Recognition of a RelE/ParE family toxin by a nanobody

The starting design was a 115-residue nanobody that sat against helices and loops of its target, a type II toxin-antitoxin system RelE/ParE family toxin from Pseudomonadota. Every structure described here, like every gain, loss or tie, was computed rather than measured.

Target sequence: MLYNQAMKGITPIHWIGSAKEELLDFPRDAIKSAGYQLHRLQTGNEPMDWKLLNNLGKGITGVFEIRIWEDKSTFRIAAVTKTTDVVTVLHCWHKKTQKIAKHNIDMIVTRYKEAKDN

Starting nanobody: QVQLQESGGGLVQPGGSLRLSCAASGSIDDIWYMGWYRQPPGKQREWVATISSIGGTNYADSVKGRFAISRDNAKNTVYLQMNDLKPEDTAVYYCNAYLVDRNSWGQGTQVTVSS

A model of the two together, with the target as the first chain:
Amino acid sequence: MLYNQAMKGITPIHWIGSAKEELLDFPRDAIKSAGYQLHRLQTGNEPMDWKLLNNLGKGITGVFEIRIWEDKSTFRIAAVTKTTDVVTVLHCWHKKTQKIAKHNIDMIVTRYKEAKDN
Amino acid sequence: QVQLQESGGGLVQPGGSLRLSCAASGSIDDIWYMGWYRQPPGKQREWVATISSIGGTNYADSVKGRFAISRDNAKNTVYLQMNDLKPEDTAVYYCNAYLVDRNSWGQGTQVTVSS
């Protein structure tokens, strides 16, 4: 977990399920880029390239994807922030088509609900 | 497996300038990003500035416009140019390299801003 101990100016990251392992499965340069974009969230800034995810089902709001480009491939990180308390990372995947595949949507929804139960 | 060595701290009057340096060695290809943190007397360590492997920079609000982080890839060195220094900038400044499973820290360099 990239959860830092209490440091001023840094919001902790909460990884849901196997989300951290999924990010670490990216190619090395994509991991570095993803890590830096998450750090921007931790410091109260927006990632350089992101988009809100709509149509995830009733009661699911504020989920966005961070978009990472590496070697003409694209990688995605689904995250939610509830204010400045925590950066919650739900799912990381290699995007292979224009539309997000159903299994990735299902994973995001499942982990969103898991995060709310905490 | 990443070693960080800070330098450039010292005593300076308010309004003055200092440049801190952080030389990185060892497994530097494993570094995600580097940055500077500081620990004021009697307070917890706080984030100051960060630079990505491709040169993107980010700053704490308290130092924006006064501090500038930069890097020299040939020397594996990150710099923090500190201008318009204020007494509240007094702290031990730590270089940090963020890796996949841990942070690597330097030993710290003291910056004292006093009239």

Residues are numbered sequentially along each chain, without an antibody numbering scheme. In the binder's CDR1 loop, D30 formed a salt bridge with target R28, W32 lay against target L24, I31, K32 and G35, and Y33 met target G35, Y36 and H39. CDR2 gathered around target Y36 and H39, while the framework held the target's N-terminal loop, with R45 and W47 making backbone hydrogen bonds to target K8. Each candidate was made from, and compared with, the best design so far, called the parent.

The first candidate carried I31L, at a CDR1 residue that only grazed target K32. The mutation yielded a binder predicted to be equivalent to the parent and was not kept. Leucine found no lasting contact, and although neighbouring W32 shifted its packing, position 31 itself appeared to contribute little.

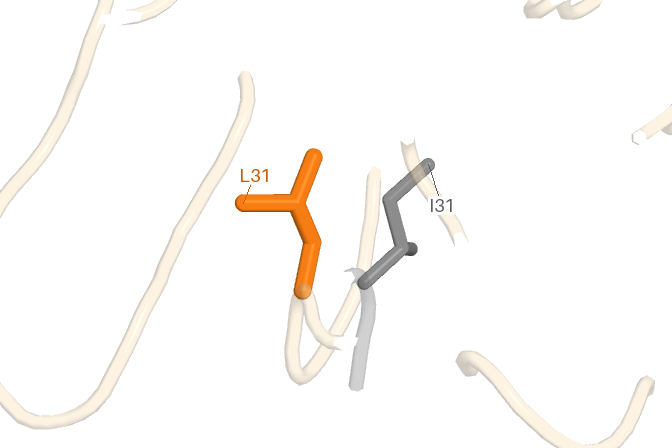
I31L is shown with the old side chain gray and the new one orange; target residues, blue in close-ups, are too distant to be drawn here. In every panel, a dashed line is a polar contact in that particular model; a bond that most other predictions lack is treated as absent in the text.

S52A removed the hydroxyl from a CDR2 serine resting on target Y36. The modelled association seemed to hold, and the parent stayed. Alanine still touched Y36, as binder I54 now did, while T50 and G56 lost contacts with it. The hydroxyl was apparently dispensable.

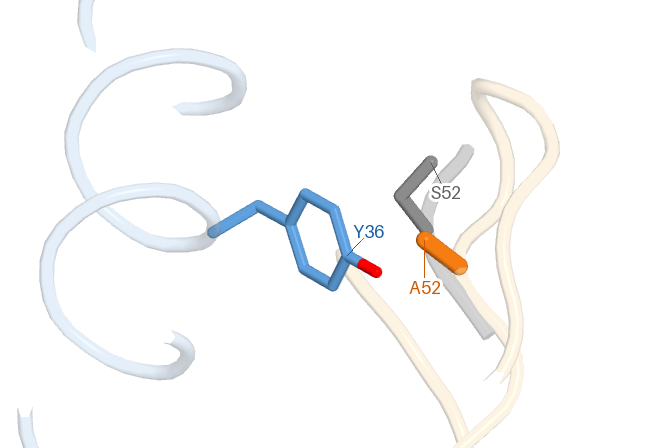
S52A is shown beside target Y36.

T50W replaced a CDR2 threonine that touched target Y36 and H39 and hydrogen-bonded to the histidine. The calculation suggested far poorer binding. No reliable pose emerged, probably because an indole was too large for the space the threonine occupied.

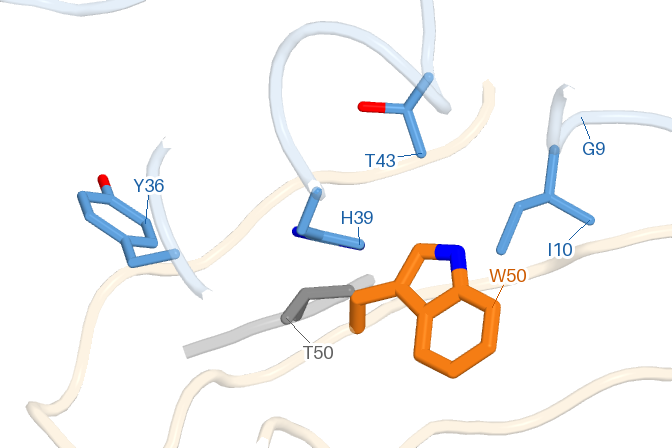
T50W is shown with target G9, I10, Y36, H39 and T43.

S52V put a branched side chain where serine met target Y36. Following this mutation, predicted binding was reduced, and the complex could not be placed with confidence. Since alanine had been tolerated, valine's extra bulk was the likely cause.

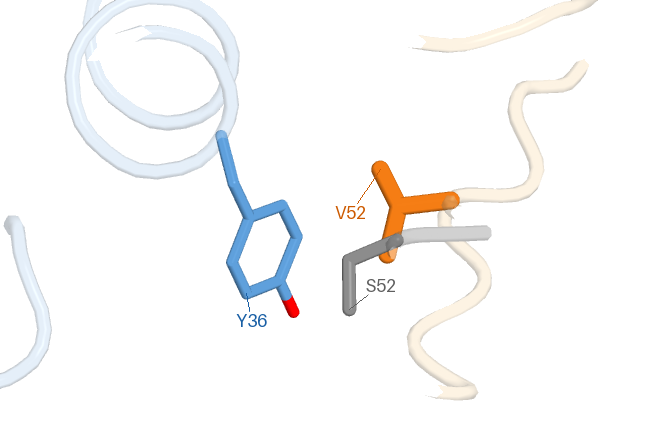
S52V is shown beside target Y36.

S52L gave the same Y36 contact a longer aliphatic side chain. In the model, binding moved sharply downward, again without a dependable pose. The progression from alanine through valine to leucine suggested little room beside the target's ring.

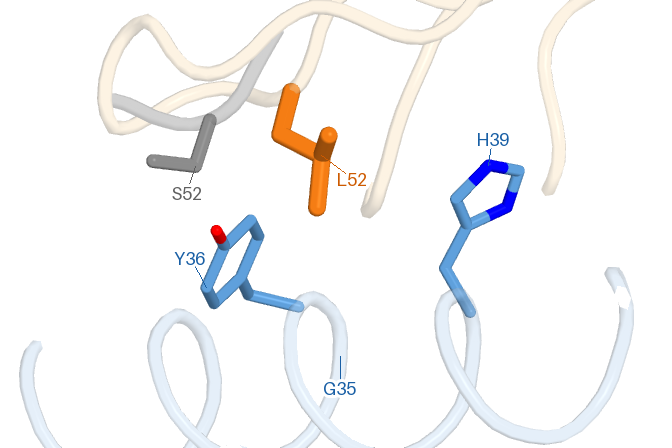
S52L is shown with target G35, Y36 and H39.

T57I changed a CDR2 residue that brushed target Y36 and R40. Relative to the parent, it made the nanobody a poorer predicted binder. Isoleucine only skimmed Y36, while packing shifted in CDR1, where W32 traded target L24 and K32 for L23 and L38. The local contacts did not explain the decline.

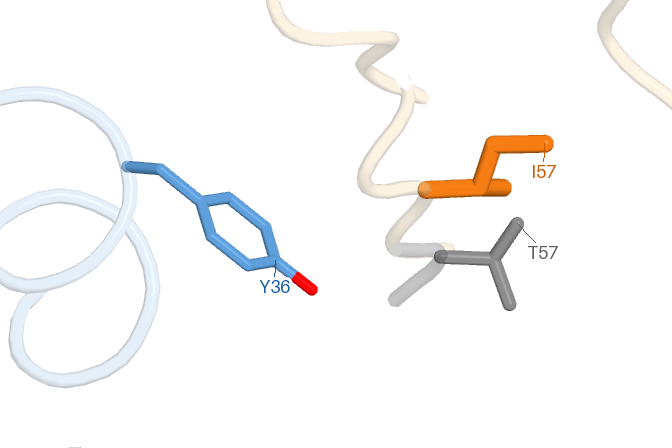
T57I is shown near target Y36.

D30M exchanged the CDR1 aspartate paired with target R28 for an uncharged methionine. This yielded a binder predicted to be looser, with an uncertain pose. Losing the charge complementary to the arginine was a plausible reason.

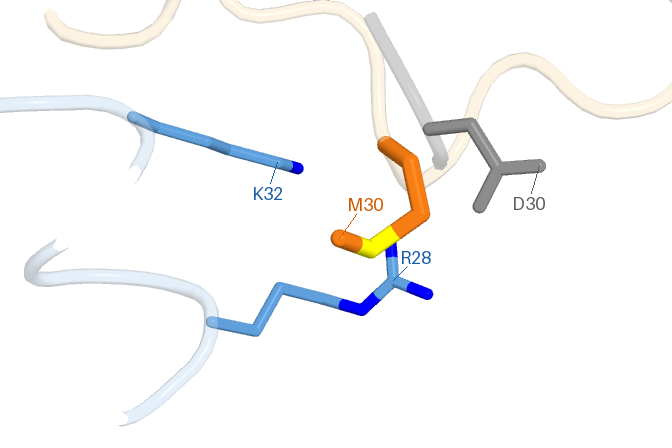
D30M, laid onto the parent's pose, is shown with target R28 and K32.

N103Y altered a CDR3 asparagine that had no consistent contact with the target. With it, the modelled association seemed to improve, and this candidate became the parent. The tyrosine lay against target M7, already touched by binder Y37 and W105. Methionine packs well against aromatic rings, so another ring probably extended that cluster.

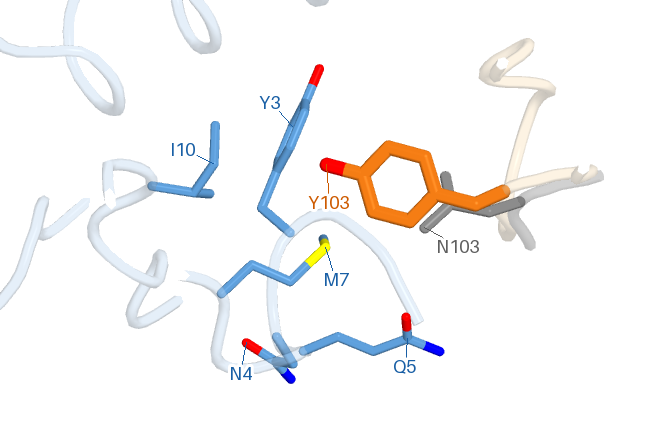
N103Y is shown with target Y3, N4, Q5, M7 and I10.

D30Y substituted an aromatic ring for the carboxylate facing target R28. The calculation suggested much poorer binding and gave no trustworthy pose. Tyrosine, like methionine, could not supply the ion pair, and its bulk may have added to the cost.

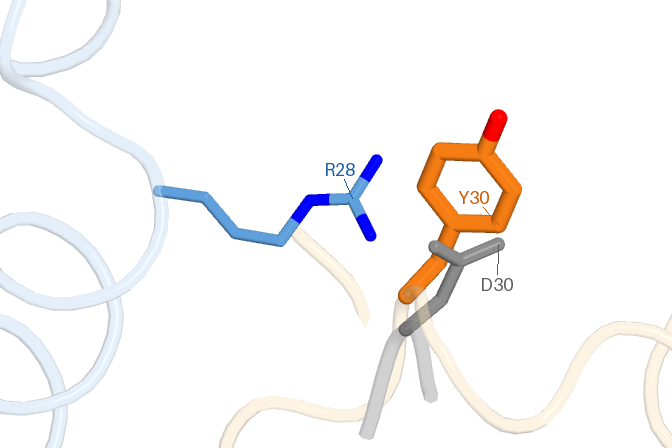
D30Y is shown beside target R28.

T50H put histidine in place of the threonine hydrogen-bonded to target H39. Predicted binding was greatly reduced, and the arrangement of the complex was left uncertain. A capacity for hydrogen bonding apparently could not compensate for a ring in this confined position.

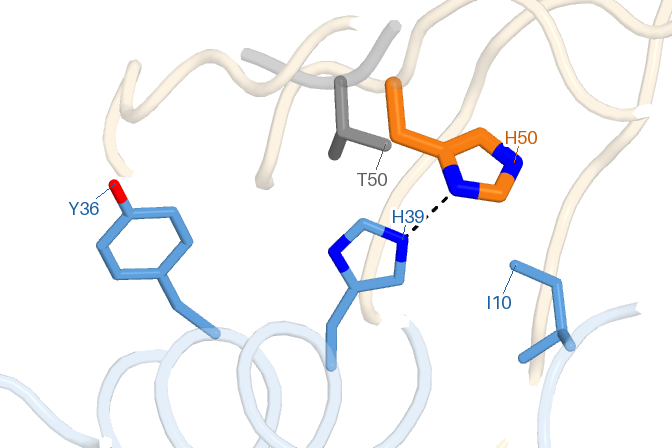
T50H is shown with target I10, Y36 and H39.

S52D introduced a charge where serine lay against target Y36. Modelled binding moved steeply downward, with no credible pose. Aspartate is larger than serine and costly to strip of water, and either property could have hurt at so close a contact.

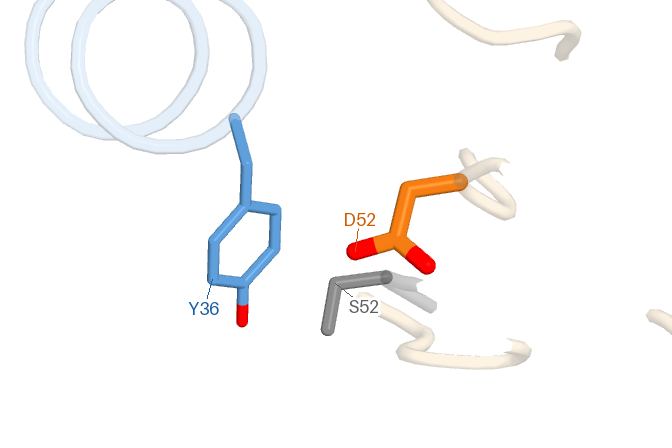
S52D is shown beside target Y36.

D30L replaced the partner of target R28 with leucine. The result was a poorer predicted binder than the parent. Leucine made no persistent contact, and binder D29 and W32 both let go of target K32. The salt bridge may therefore also have helped to position CDR1.

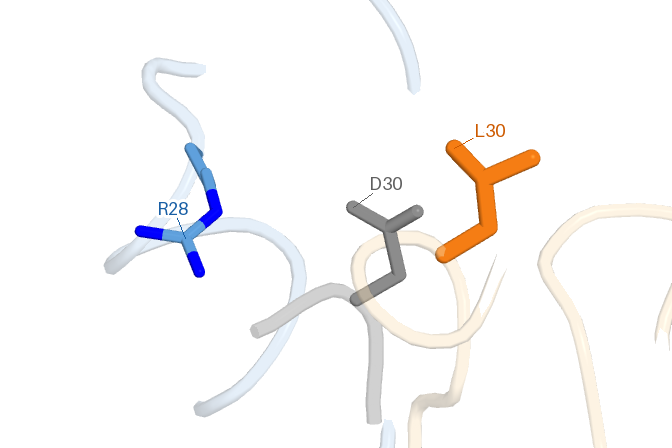
D30L is shown with target R28.

G56D added a side chain to a CDR2 glycine whose backbone hydrogen-bonded to target Y36. It yielded a binder predicted to be tighter and was carried forward with N103Y. Aspartate preserved that bond and packed against target Y36 and M48, although binder Y33 lost its hydrogen bond to target H39. The added contact surface presumably outweighed that loss.

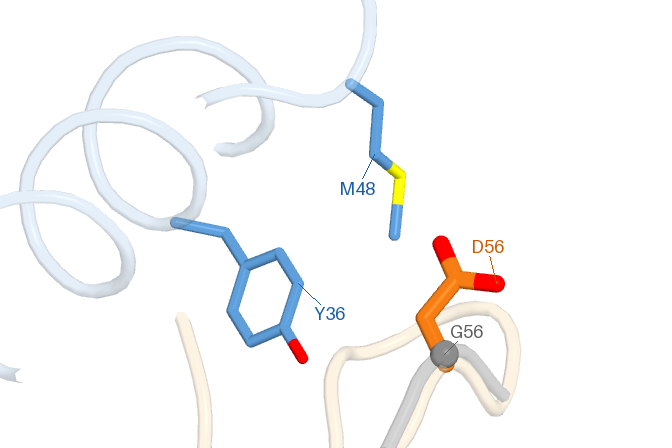
G56D is shown with target Y36 and M48.

D101L replaced a CDR3 aspartate that, in this parent, lay against target K20 and formed a salt bridge with it. The computed association seemed to hold, and the parent was retained. Leucine had no stable contact, which implied that this ion pair, perhaps because it was exposed to water, mattered less than the one with target R28.

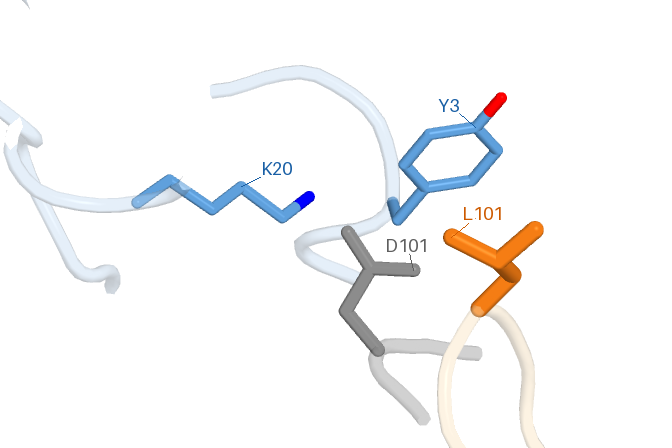
D101L is shown with target Y3 and K20.

N58I changed a CDR2 asparagine that hydrogen-bonded to target T43 and N45. The calculation suggested better binding, and the mutation joined the parent. Isoleucine packed against target R40, T43 and N45, whose side-chain carbons can offer nonpolar surface despite their polar groups. Binder Y33 regained its bond to target H39, Q44 reached target A6, and D56 now bonded to target Y36 through its side chain instead of its backbone, while W47 lost touch with target H39. Both the new packing and these adjustments may have contributed.

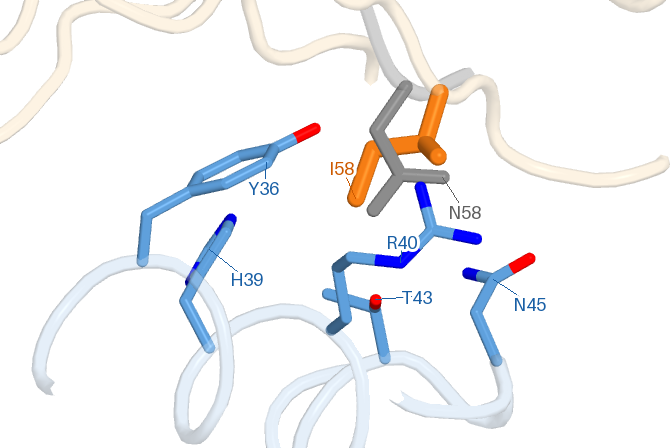
N58I is shown with target Y36, H39, R40, T43 and N45.

T50A trimmed the threonine that touched and hydrogen-bonded to target H39. Following the mutation, predicted binding was reduced. Alanine scarcely reached the histidine, and a new hydrogen bond from binder W47 to H39 seemingly did not make up the difference. Small size alone appeared insufficient here.

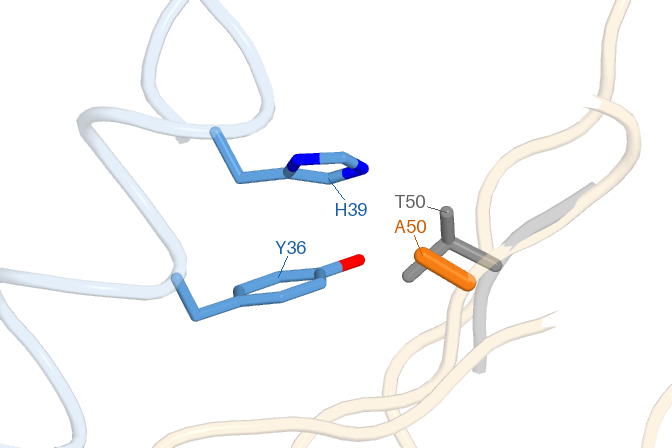
T50A is shown with target Y36 and H39.

T50N offered target H39 an amide in place of the same threonine's hydroxyl. In the model, binding moved far downward. Yet asparagine both touched and hydrogen-bonded to H39, so the contacts did not account for the size of the loss. Threonine's compact, branched shape may have mattered as much as its bond.

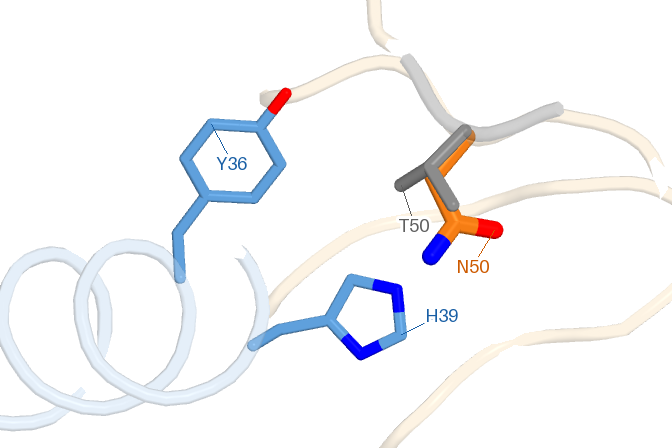
T50N is shown with target Y36 and H39.

D101L was tried again on the parent now containing I58, where the aspartate still paired with target K20. It made the nanobody an equivalent predicted binder and was not adopted. This time leucine rested on target K20 and L24, but exchanging the salt bridge for nonpolar contact brought no evident advantage.

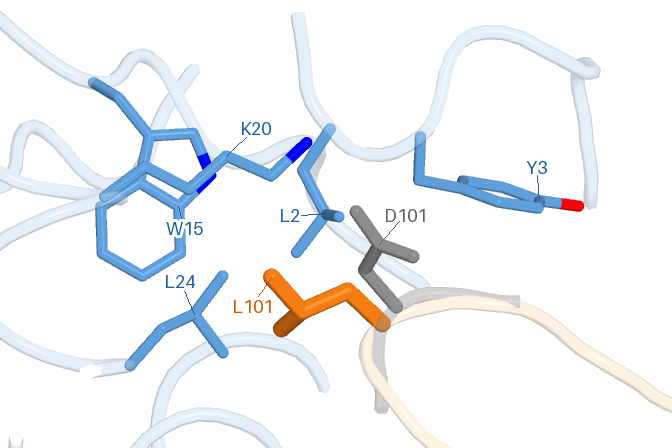
D101L is shown with target L2, Y3, W15, K20 and L24.

The best design overall was G56D+N58I+N103Y, predicted to bind far better than the starting nanobody. Its interface was modelled with confidence and included a salt bridge between binder D56 and target R40.

Final nanobody: QVQLQESGGGLVQPGGSLRLSCAASGSIDDIWYMGWYRQPPGKQREWVATISSIGDTIYADSVKGRFAISRDNAKNTVYLQMNDLKPEDTAVYYCNAYLVDRYSWGQGTQVTVSS

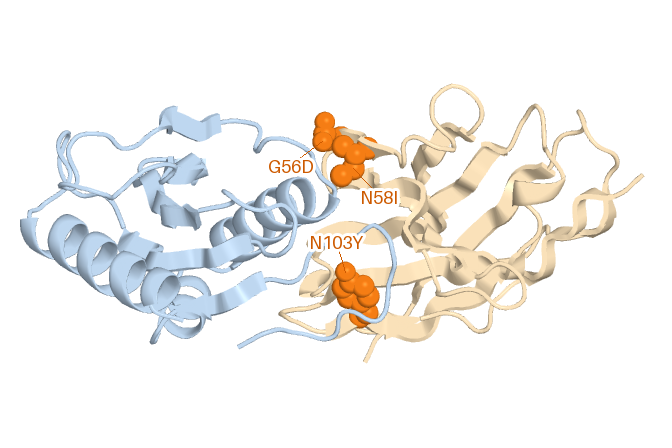
The final complex is shown with the target pale blue, the binder pale orange and the side chains of G56D+N58I+N103Y as orange spheres.

The predictions favored a binder that covered the target's helical surface around Y36 and H39 while holding its N-terminal loop. Binder W32 and Y33 supplied aromatic packing on the helical surface, and R45 and W47 paired with the backbone of target K8, although none of these was varied. Position 30 did best as aspartate opposite target R28, position 50 as threonine against target H39, and position 52 as a small serine or alanine beside target Y36. Gains came from added packing around that core: aspartate at 56 against target Y36 and M48, isoleucine at 58 over target R40, T43 and N45, and tyrosine at 103 on target M7.

Binder positions 31 and 101 accepted leucine without benefit. The predictions disfavored hydrophobic or aromatic replacements at 30, larger or charged side chains at 52, isoleucine at 57, and every substitute tried at 50, even one that kept the hydrogen bond.